Q: The target is an archaeal 8-oxoguanine DNA glycosylase/AP lyase.

Target sequence: MQIKILKKKYQIKKDDIQKRLNEFKNSHLENKSWFYEDKKMILKKIELSRDQIIFEELCFCLLTANTSAVMGMKGIDKVRPFLLNGKYENIRDALVSSGYRFPNKRAEYIIEARKKLSDEINLELKKHIDSFQNSIDAREYFVTVKGLAYKEASHFLRNVGYFGITILDKHILRTLHEYGVISEVPKSLNKKRYLEIESKFIKFCQDVNIDMDEMDLLLWSMKNGNIMK

Starting binder: MSRAERIERVERLIRNATASIIYAKIFLEEKAREAASSDDDDDDDDDSSADDARLVAKVKGYLRKLQRRRAVLRRILRRLQQ

A: All structures and binding effects here are computed predictions, not measurements.

Q: What does Y23I+A24R+I26L do to the starting binder?

A: Binder Tyr23 lies against the target's Ile46, Leu48, Glu56 and Arg80, hydrogen bonding to Glu56. Ala24 grazes target Pro81, and Ile26 meets target Phe35 and Ile46. The mutant is predicted to weaken binding greatly. No reliable pose emerges, so losing the tyrosine's contacts is only a plausible cause.

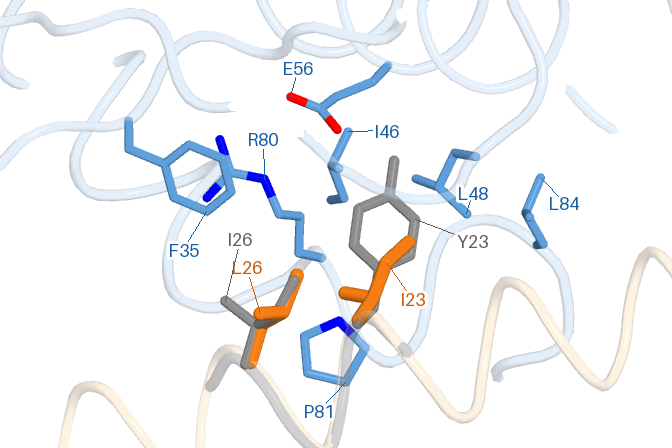
Y23I and I26L are overlaid on the earlier pose near target Phe35, Ile46 and Glu56, with old side chains gray, new ones orange and target residues blue. In every panel, a dashed line is a polar contact in that particular model; the text follows the consensus of the predictions, so the two can differ.

Q: What about R12Y+I22N+E30L?

A: Binder Arg12 hydrogen bonds to target Asn122, Ile22 rests on target Glu47, and Glu30 forms a salt bridge with target Lys44 while sitting near target Glu37. Predicted binding weakens sharply. Tyr12 hydrogen bonds to target Ser118, Asn22 does so with the backbone of target Glu47, and Leu30 hardly reaches the target. With contacts both gained and lost, there is no clear explanation.

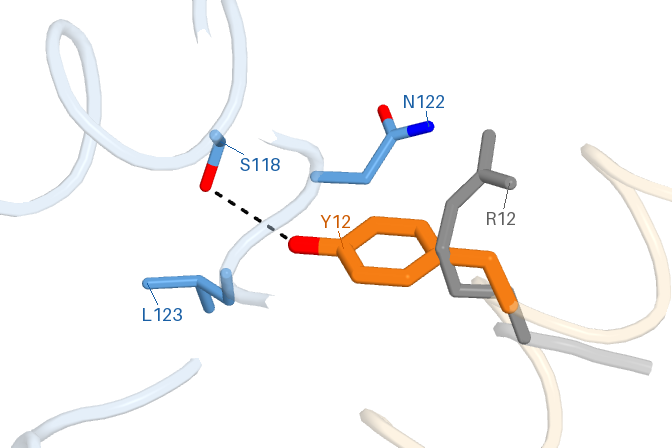
R12Y is shown with target Ser118, Asn122 and Leu123.

Q: How does F27Q+D44N+D52M fare?

A: Binder Phe27 covers target Lys78 and Pro81, and Asp52 pairs with that lysine's charge. Asp44, in the binder's loop, has no lasting contact. These mutations are predicted to weaken binding severely, and the mutant cannot be placed with confidence. Removing both an aromatic ring and a charge partner from around Lys78 may be responsible.

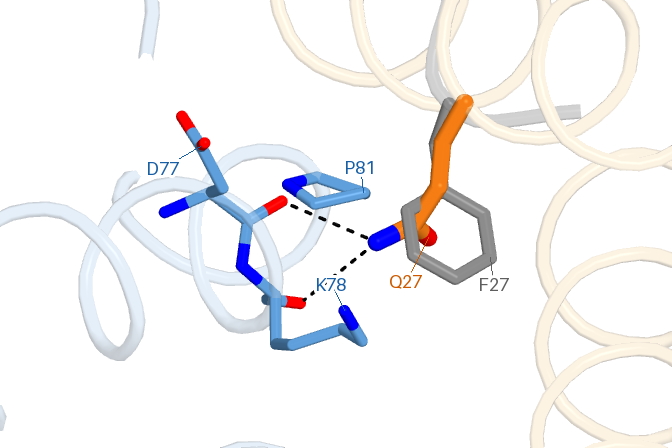
F27Q appears beside target Asp77, Lys78 and Pro81.

Q: And R15V+A17P+L55G?

A: In the binder's first helix, Arg15 and Ala17 just brush target Gln52 and Asn85, respectively. Leu55, in the second, nestles among target Lys78, Phe82 and Ala94. The prediction is much weaker binding, with no dependable pose. Proline and glycine both tend to destabilize helices, and glycine also gives up the leucine's packing, so either could contribute.

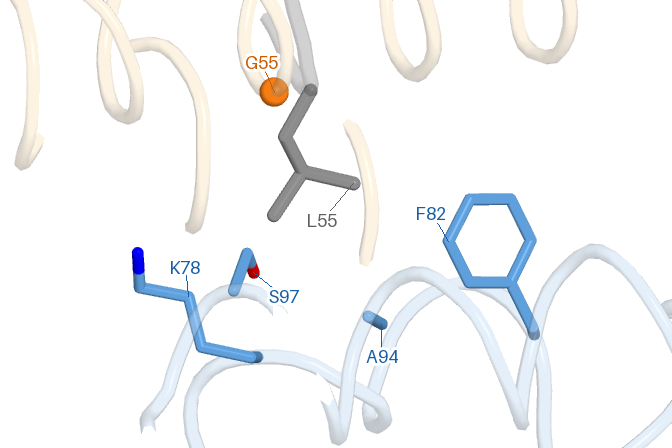
L55G is shown among target Lys78, Phe82, Ala94 and Ser97.

Q: What happens with A19I+K58R+Y62N?

A: Binder Ala19 lightly touches target Leu48, Gln52 and Leu84, and Lys58 makes a salt bridge with target Asp93. Tyr62 lies on target Phe82, Asn85 and Gly86, hydrogen bonding to the backbone there. Binding is predicted to weaken greatly, and the pose is uncertain. Loss of the ring or crowding at position 19 could explain it.

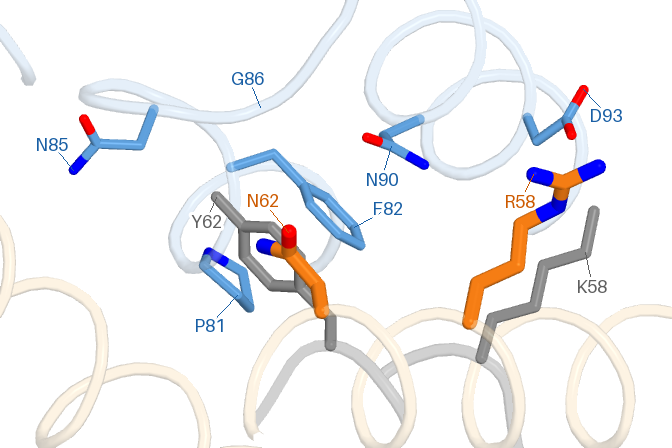
Y62N and K58R are drawn with target Phe82, Asn85, Gly86 and Asp93.

Q: What of N16Y+Y23H+V59F?

A: Binder Asn16 makes a backbone hydrogen bond with target Asn85, Tyr23 bonds to target Glu56, and Val59 sits against target Pro81 and Phe82. This set is predicted to weaken binding drastically. No trustworthy pose shows why, though the larger residues at 16 and 59 may not fit, and histidine may fall short of Glu56.

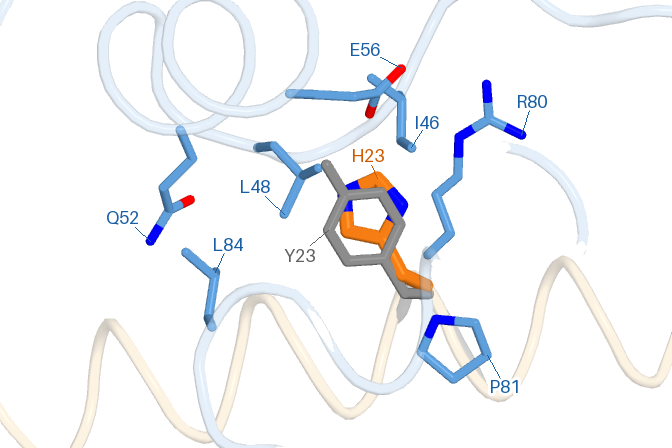
Y23H is overlaid on the earlier pose near target Leu48, Glu56 and Arg80.

Q: What does E30Q do alone?

A: Binder Glu30 has its salt bridge to target Lys44, but also lies near the negative charge of target Glu37. The mutation is predicted to strengthen binding, and this mutant becomes the best design so far. Gln30 only skims target Tyr36 and Glu37, which suggests that relieving the repulsion is worth more than keeping the salt bridge.

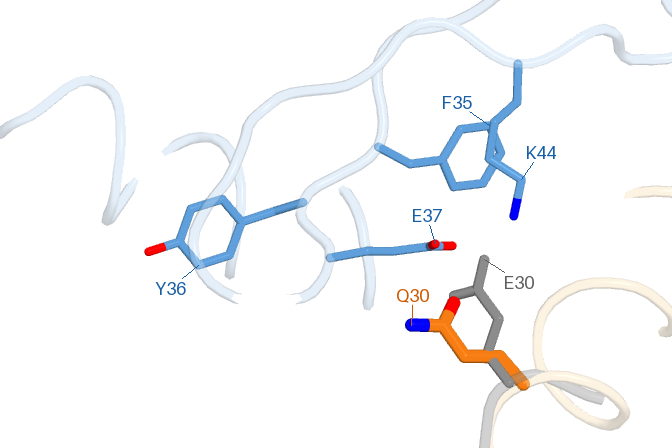
E30Q is shown with target Phe35, Tyr36, Glu37 and Lys44.

Q: With E30Q carried forward, what does D52F+L55S+V59A do?

A: Binder Asp52 pairs with target Lys78, while Leu55 and Val59 both contact target Phe82 and its surroundings. Against the best design so far, predicted binding weakens steeply. The mutant has no convincing placement. The smaller side chains probably strip hydrophobic contact from the second helix, and the salt bridge is sacrificed too.

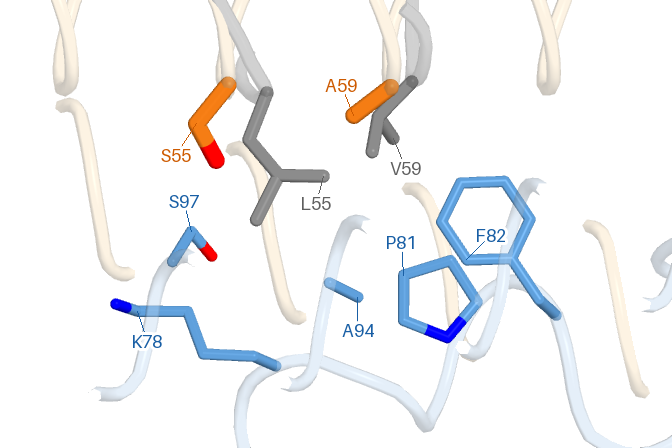
L55S and V59A are overlaid on the earlier pose by target Lys78, Pro81, Phe82 and Ala94.

Q: How about Y23F?

A: Binder Tyr23 sets its ring against the target and offers its hydroxyl to target Glu56. Removing that hydroxyl is predicted to weaken binding greatly. Phe23 still touches target Ile46, Leu48, Glu56 and Arg80, but the hydrogen bond is gone. This site therefore seems to need a polar partner for the glutamate, which is costly to cover without one.

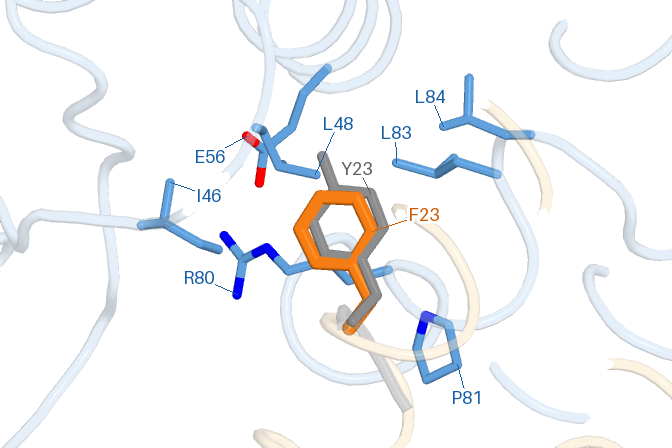
Y23F appears among target Ile46, Leu48, Glu56 and Arg80.

Q: And L66F?

A: Binder Leu66, in the second helix, scarcely reaches target Asn85. Predicted binding is essentially unchanged, so leucine stays. Phe66 makes fuller contact with Asn85 and binder Tyr23 gains target Leu84, but binder Arg12 and Asp51 lose target Asn122 and Ser97, respectively. The gains and losses may cancel.

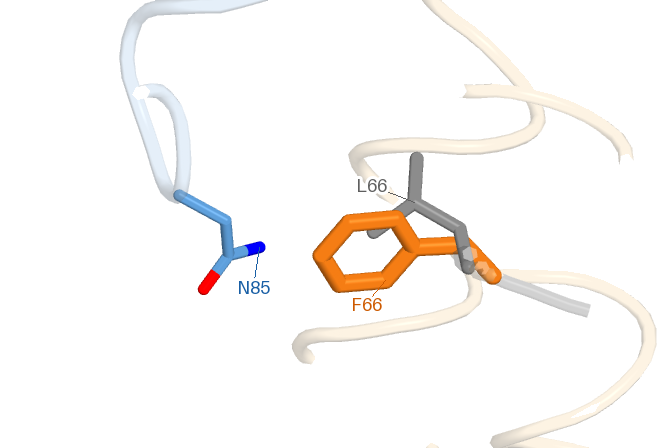
L66F is drawn next to target Asn85.

Q: What comes of D52W?

A: Binder Asp52 forms the salt bridge with target Lys78. Tryptophan there is predicted to weaken binding and is not kept. It leans on the lysine, while binder Arg12 loses its hydrogen bond to target Asn122. Nonpolar contact apparently does not make up for the charge pair.

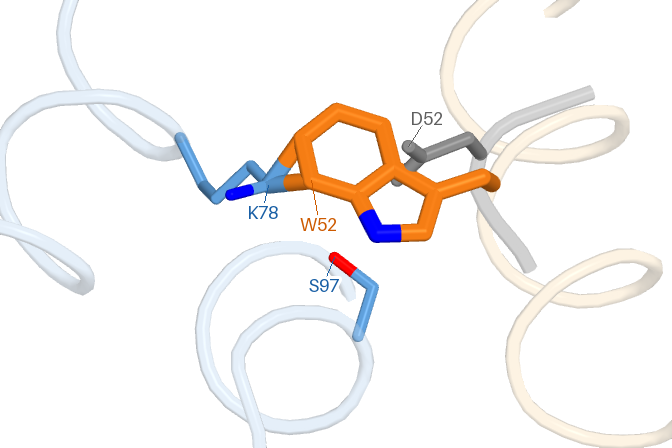
D52W is shown with target Lys78 and Ser97.

Q: How does S20W+A24F+Q30Y turn out?

A: Binder Ser20 hydrogen bonds to target Asn85. Ala24 has only a glancing contact with target Pro81, as Gln30 does with target Tyr36 and Glu37. A large weakening of binding is predicted, without a credible pose. The aromatic side chains may be too bulky where the first helix approaches the target, though none can be singled out.

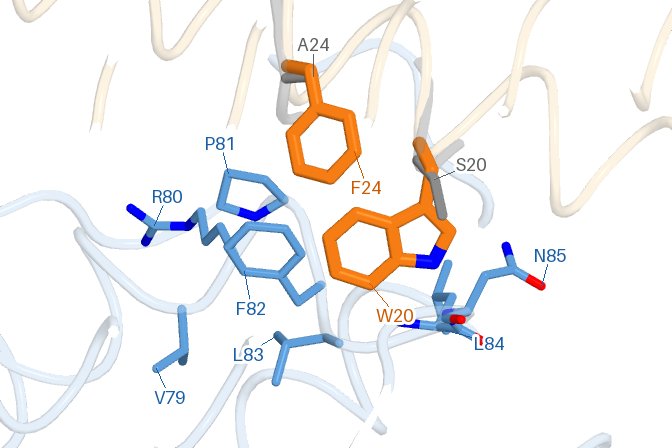
S20W and A24F are overlaid on the earlier pose near target Pro81, Leu84 and Asn85.

Q: What about R15S+Y23R+D51L?

A: Binder Arg15 is only just in contact with target Gln52, Tyr23 hydrogen bonds to target Glu56, and Asp51 rests on target Ser97. Together the mutations are predicted to strengthen binding, and all three join E30Q in the best design so far.

Arg23 forms a salt bridge with Glu56, hydrogen bonds to the backbone of Gln52, and lies along target Leu48 and Arg80 despite the latter's like charge. Binder Ser15 and Asn16 also hydrogen bond to Gln52, and Leu51 keeps the Ser97 contact. Some contacts elsewhere lapse, including binder Ile26 with target Phe35. The richer polar network plausibly explains the gain, but no single mutation can take the credit.

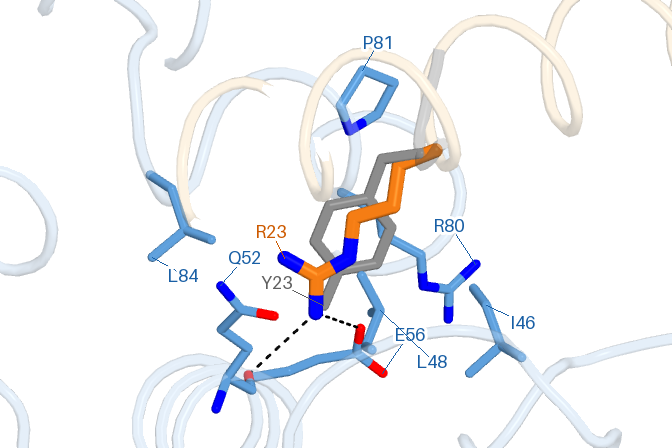
Y23R is drawn with target Leu48, Gln52, Glu56 and Arg80.

Q: On that design, what does A24S+D44S+Y62F do?

A: Binder Ala24 grazes target Pro81, and Asp44 has no steady partner. Tyr62 covers target Pro81, Phe82, Asn85 and Gly86, now hydrogen bonding to the backbones of Pro81 and Gly86. Binding is predicted to stay about level, and the mutations are dropped. Ser24 and Ser44 add no contacts, while Phe62 still lies on Phe82, Asn85 and Gly86. This hydroxyl appears dispensable.

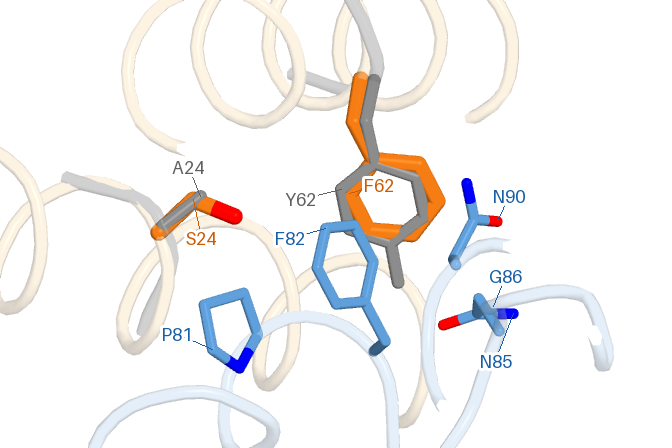
Y62F and A24S appear with target Pro81, Phe82, Asn85 and Gly86.

Q: And Y62V?

A: This replaces the same binder tyrosine, spread over target Pro81, Phe82, Asn85 and Gly86. Valine is predicted to weaken binding greatly. Of those residues, it reaches only Phe82. Since the mutant with phenylalanine holds up and the one with asparagine does not, the broad ring is probably what counts.

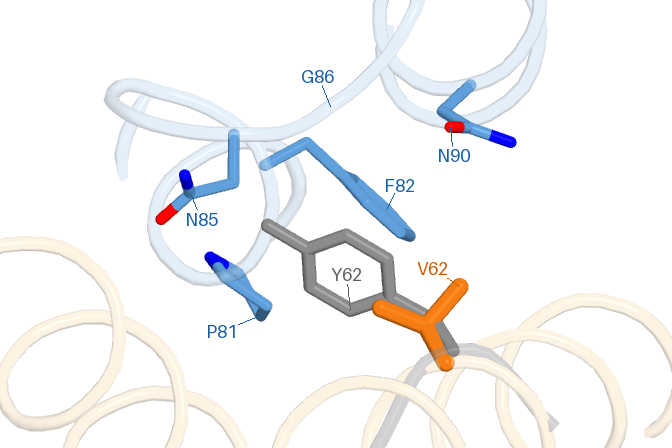
Y62V is shown beside target Pro81, Phe82, Asn85 and Gly86.

Q: What does S20D do?

A: Binder Ser20 touches target Asn85 and hydrogen bonds to it. The mutation leaves predicted binding much as it is, so serine remains. Asp20 keeps a bond to Asn85, bonds to the backbones of target Leu84 and Asn85, and contacts target Pro81, while binder Ala19 loses target Leu48. The cost of partly burying a charge may offset the added bonds.

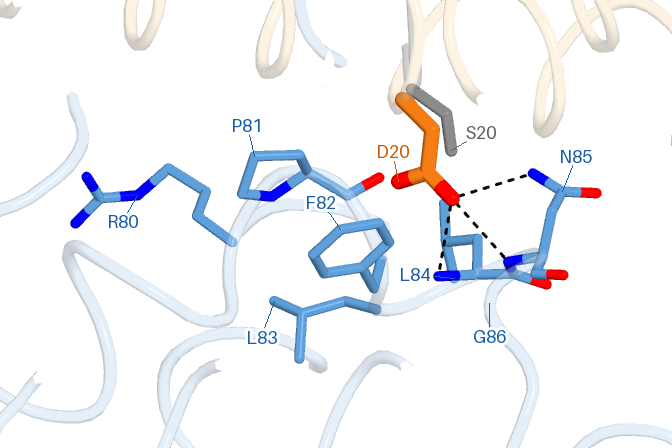
S20D is drawn with target Pro81, Leu84 and Asn85.

Q: Which design is best overall?

A: It carries R15S+Y23R+E30Q+D51L. Its interface is modelled with confidence, and it is predicted to bind far more strongly than the starting binder.

Final binder: MSRAERIERVERLISNATASIIRAKIFLEQKAREAASSDDDDDDDDDSSALDARLVAKVKGYLRKLQRRRAVLRRILRRLQQ

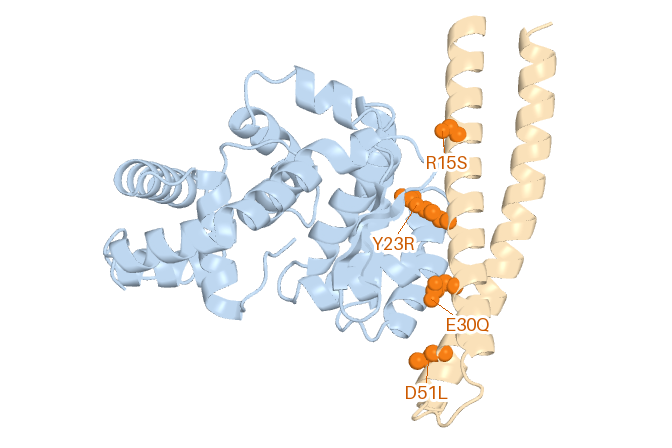
The whole final complex is shown with the target pale blue, the binder pale orange and the side chains that differ from the start as orange spheres.

Q: What does this target want from a binder?

A: On the binder's first helix, the predictions favor a long side chain at 23 that can donate a hydrogen bond to target Glu56, either tyrosine or arginine. The best design combines arginine with Ser15 and Asn16, all engaging target Gln52. Neutral glutamine is preferred over glutamate at 30, near target Glu37, and position 20 accepts a small polar residue facing target Asn85.

On the second helix, they favor an aromatic ring at 62, with or without a hydroxyl, and aspartate over tryptophan at 52, opposite target Lys78. Binder Phe27, Leu55 and Val59 supply hydrophobic contact around target Lys78, Pro81 and Phe82. They seem worth keeping, though that evidence comes only from combined mutations.

The predictions argue most directly against leaving target Glu56 without a polar partner, shrinking binder residue 62, or trading the salt bridge at 52 for bulk. Less certainly, they also disfavor proline or glycine within the binder's helices and large aromatics at 20 and 24.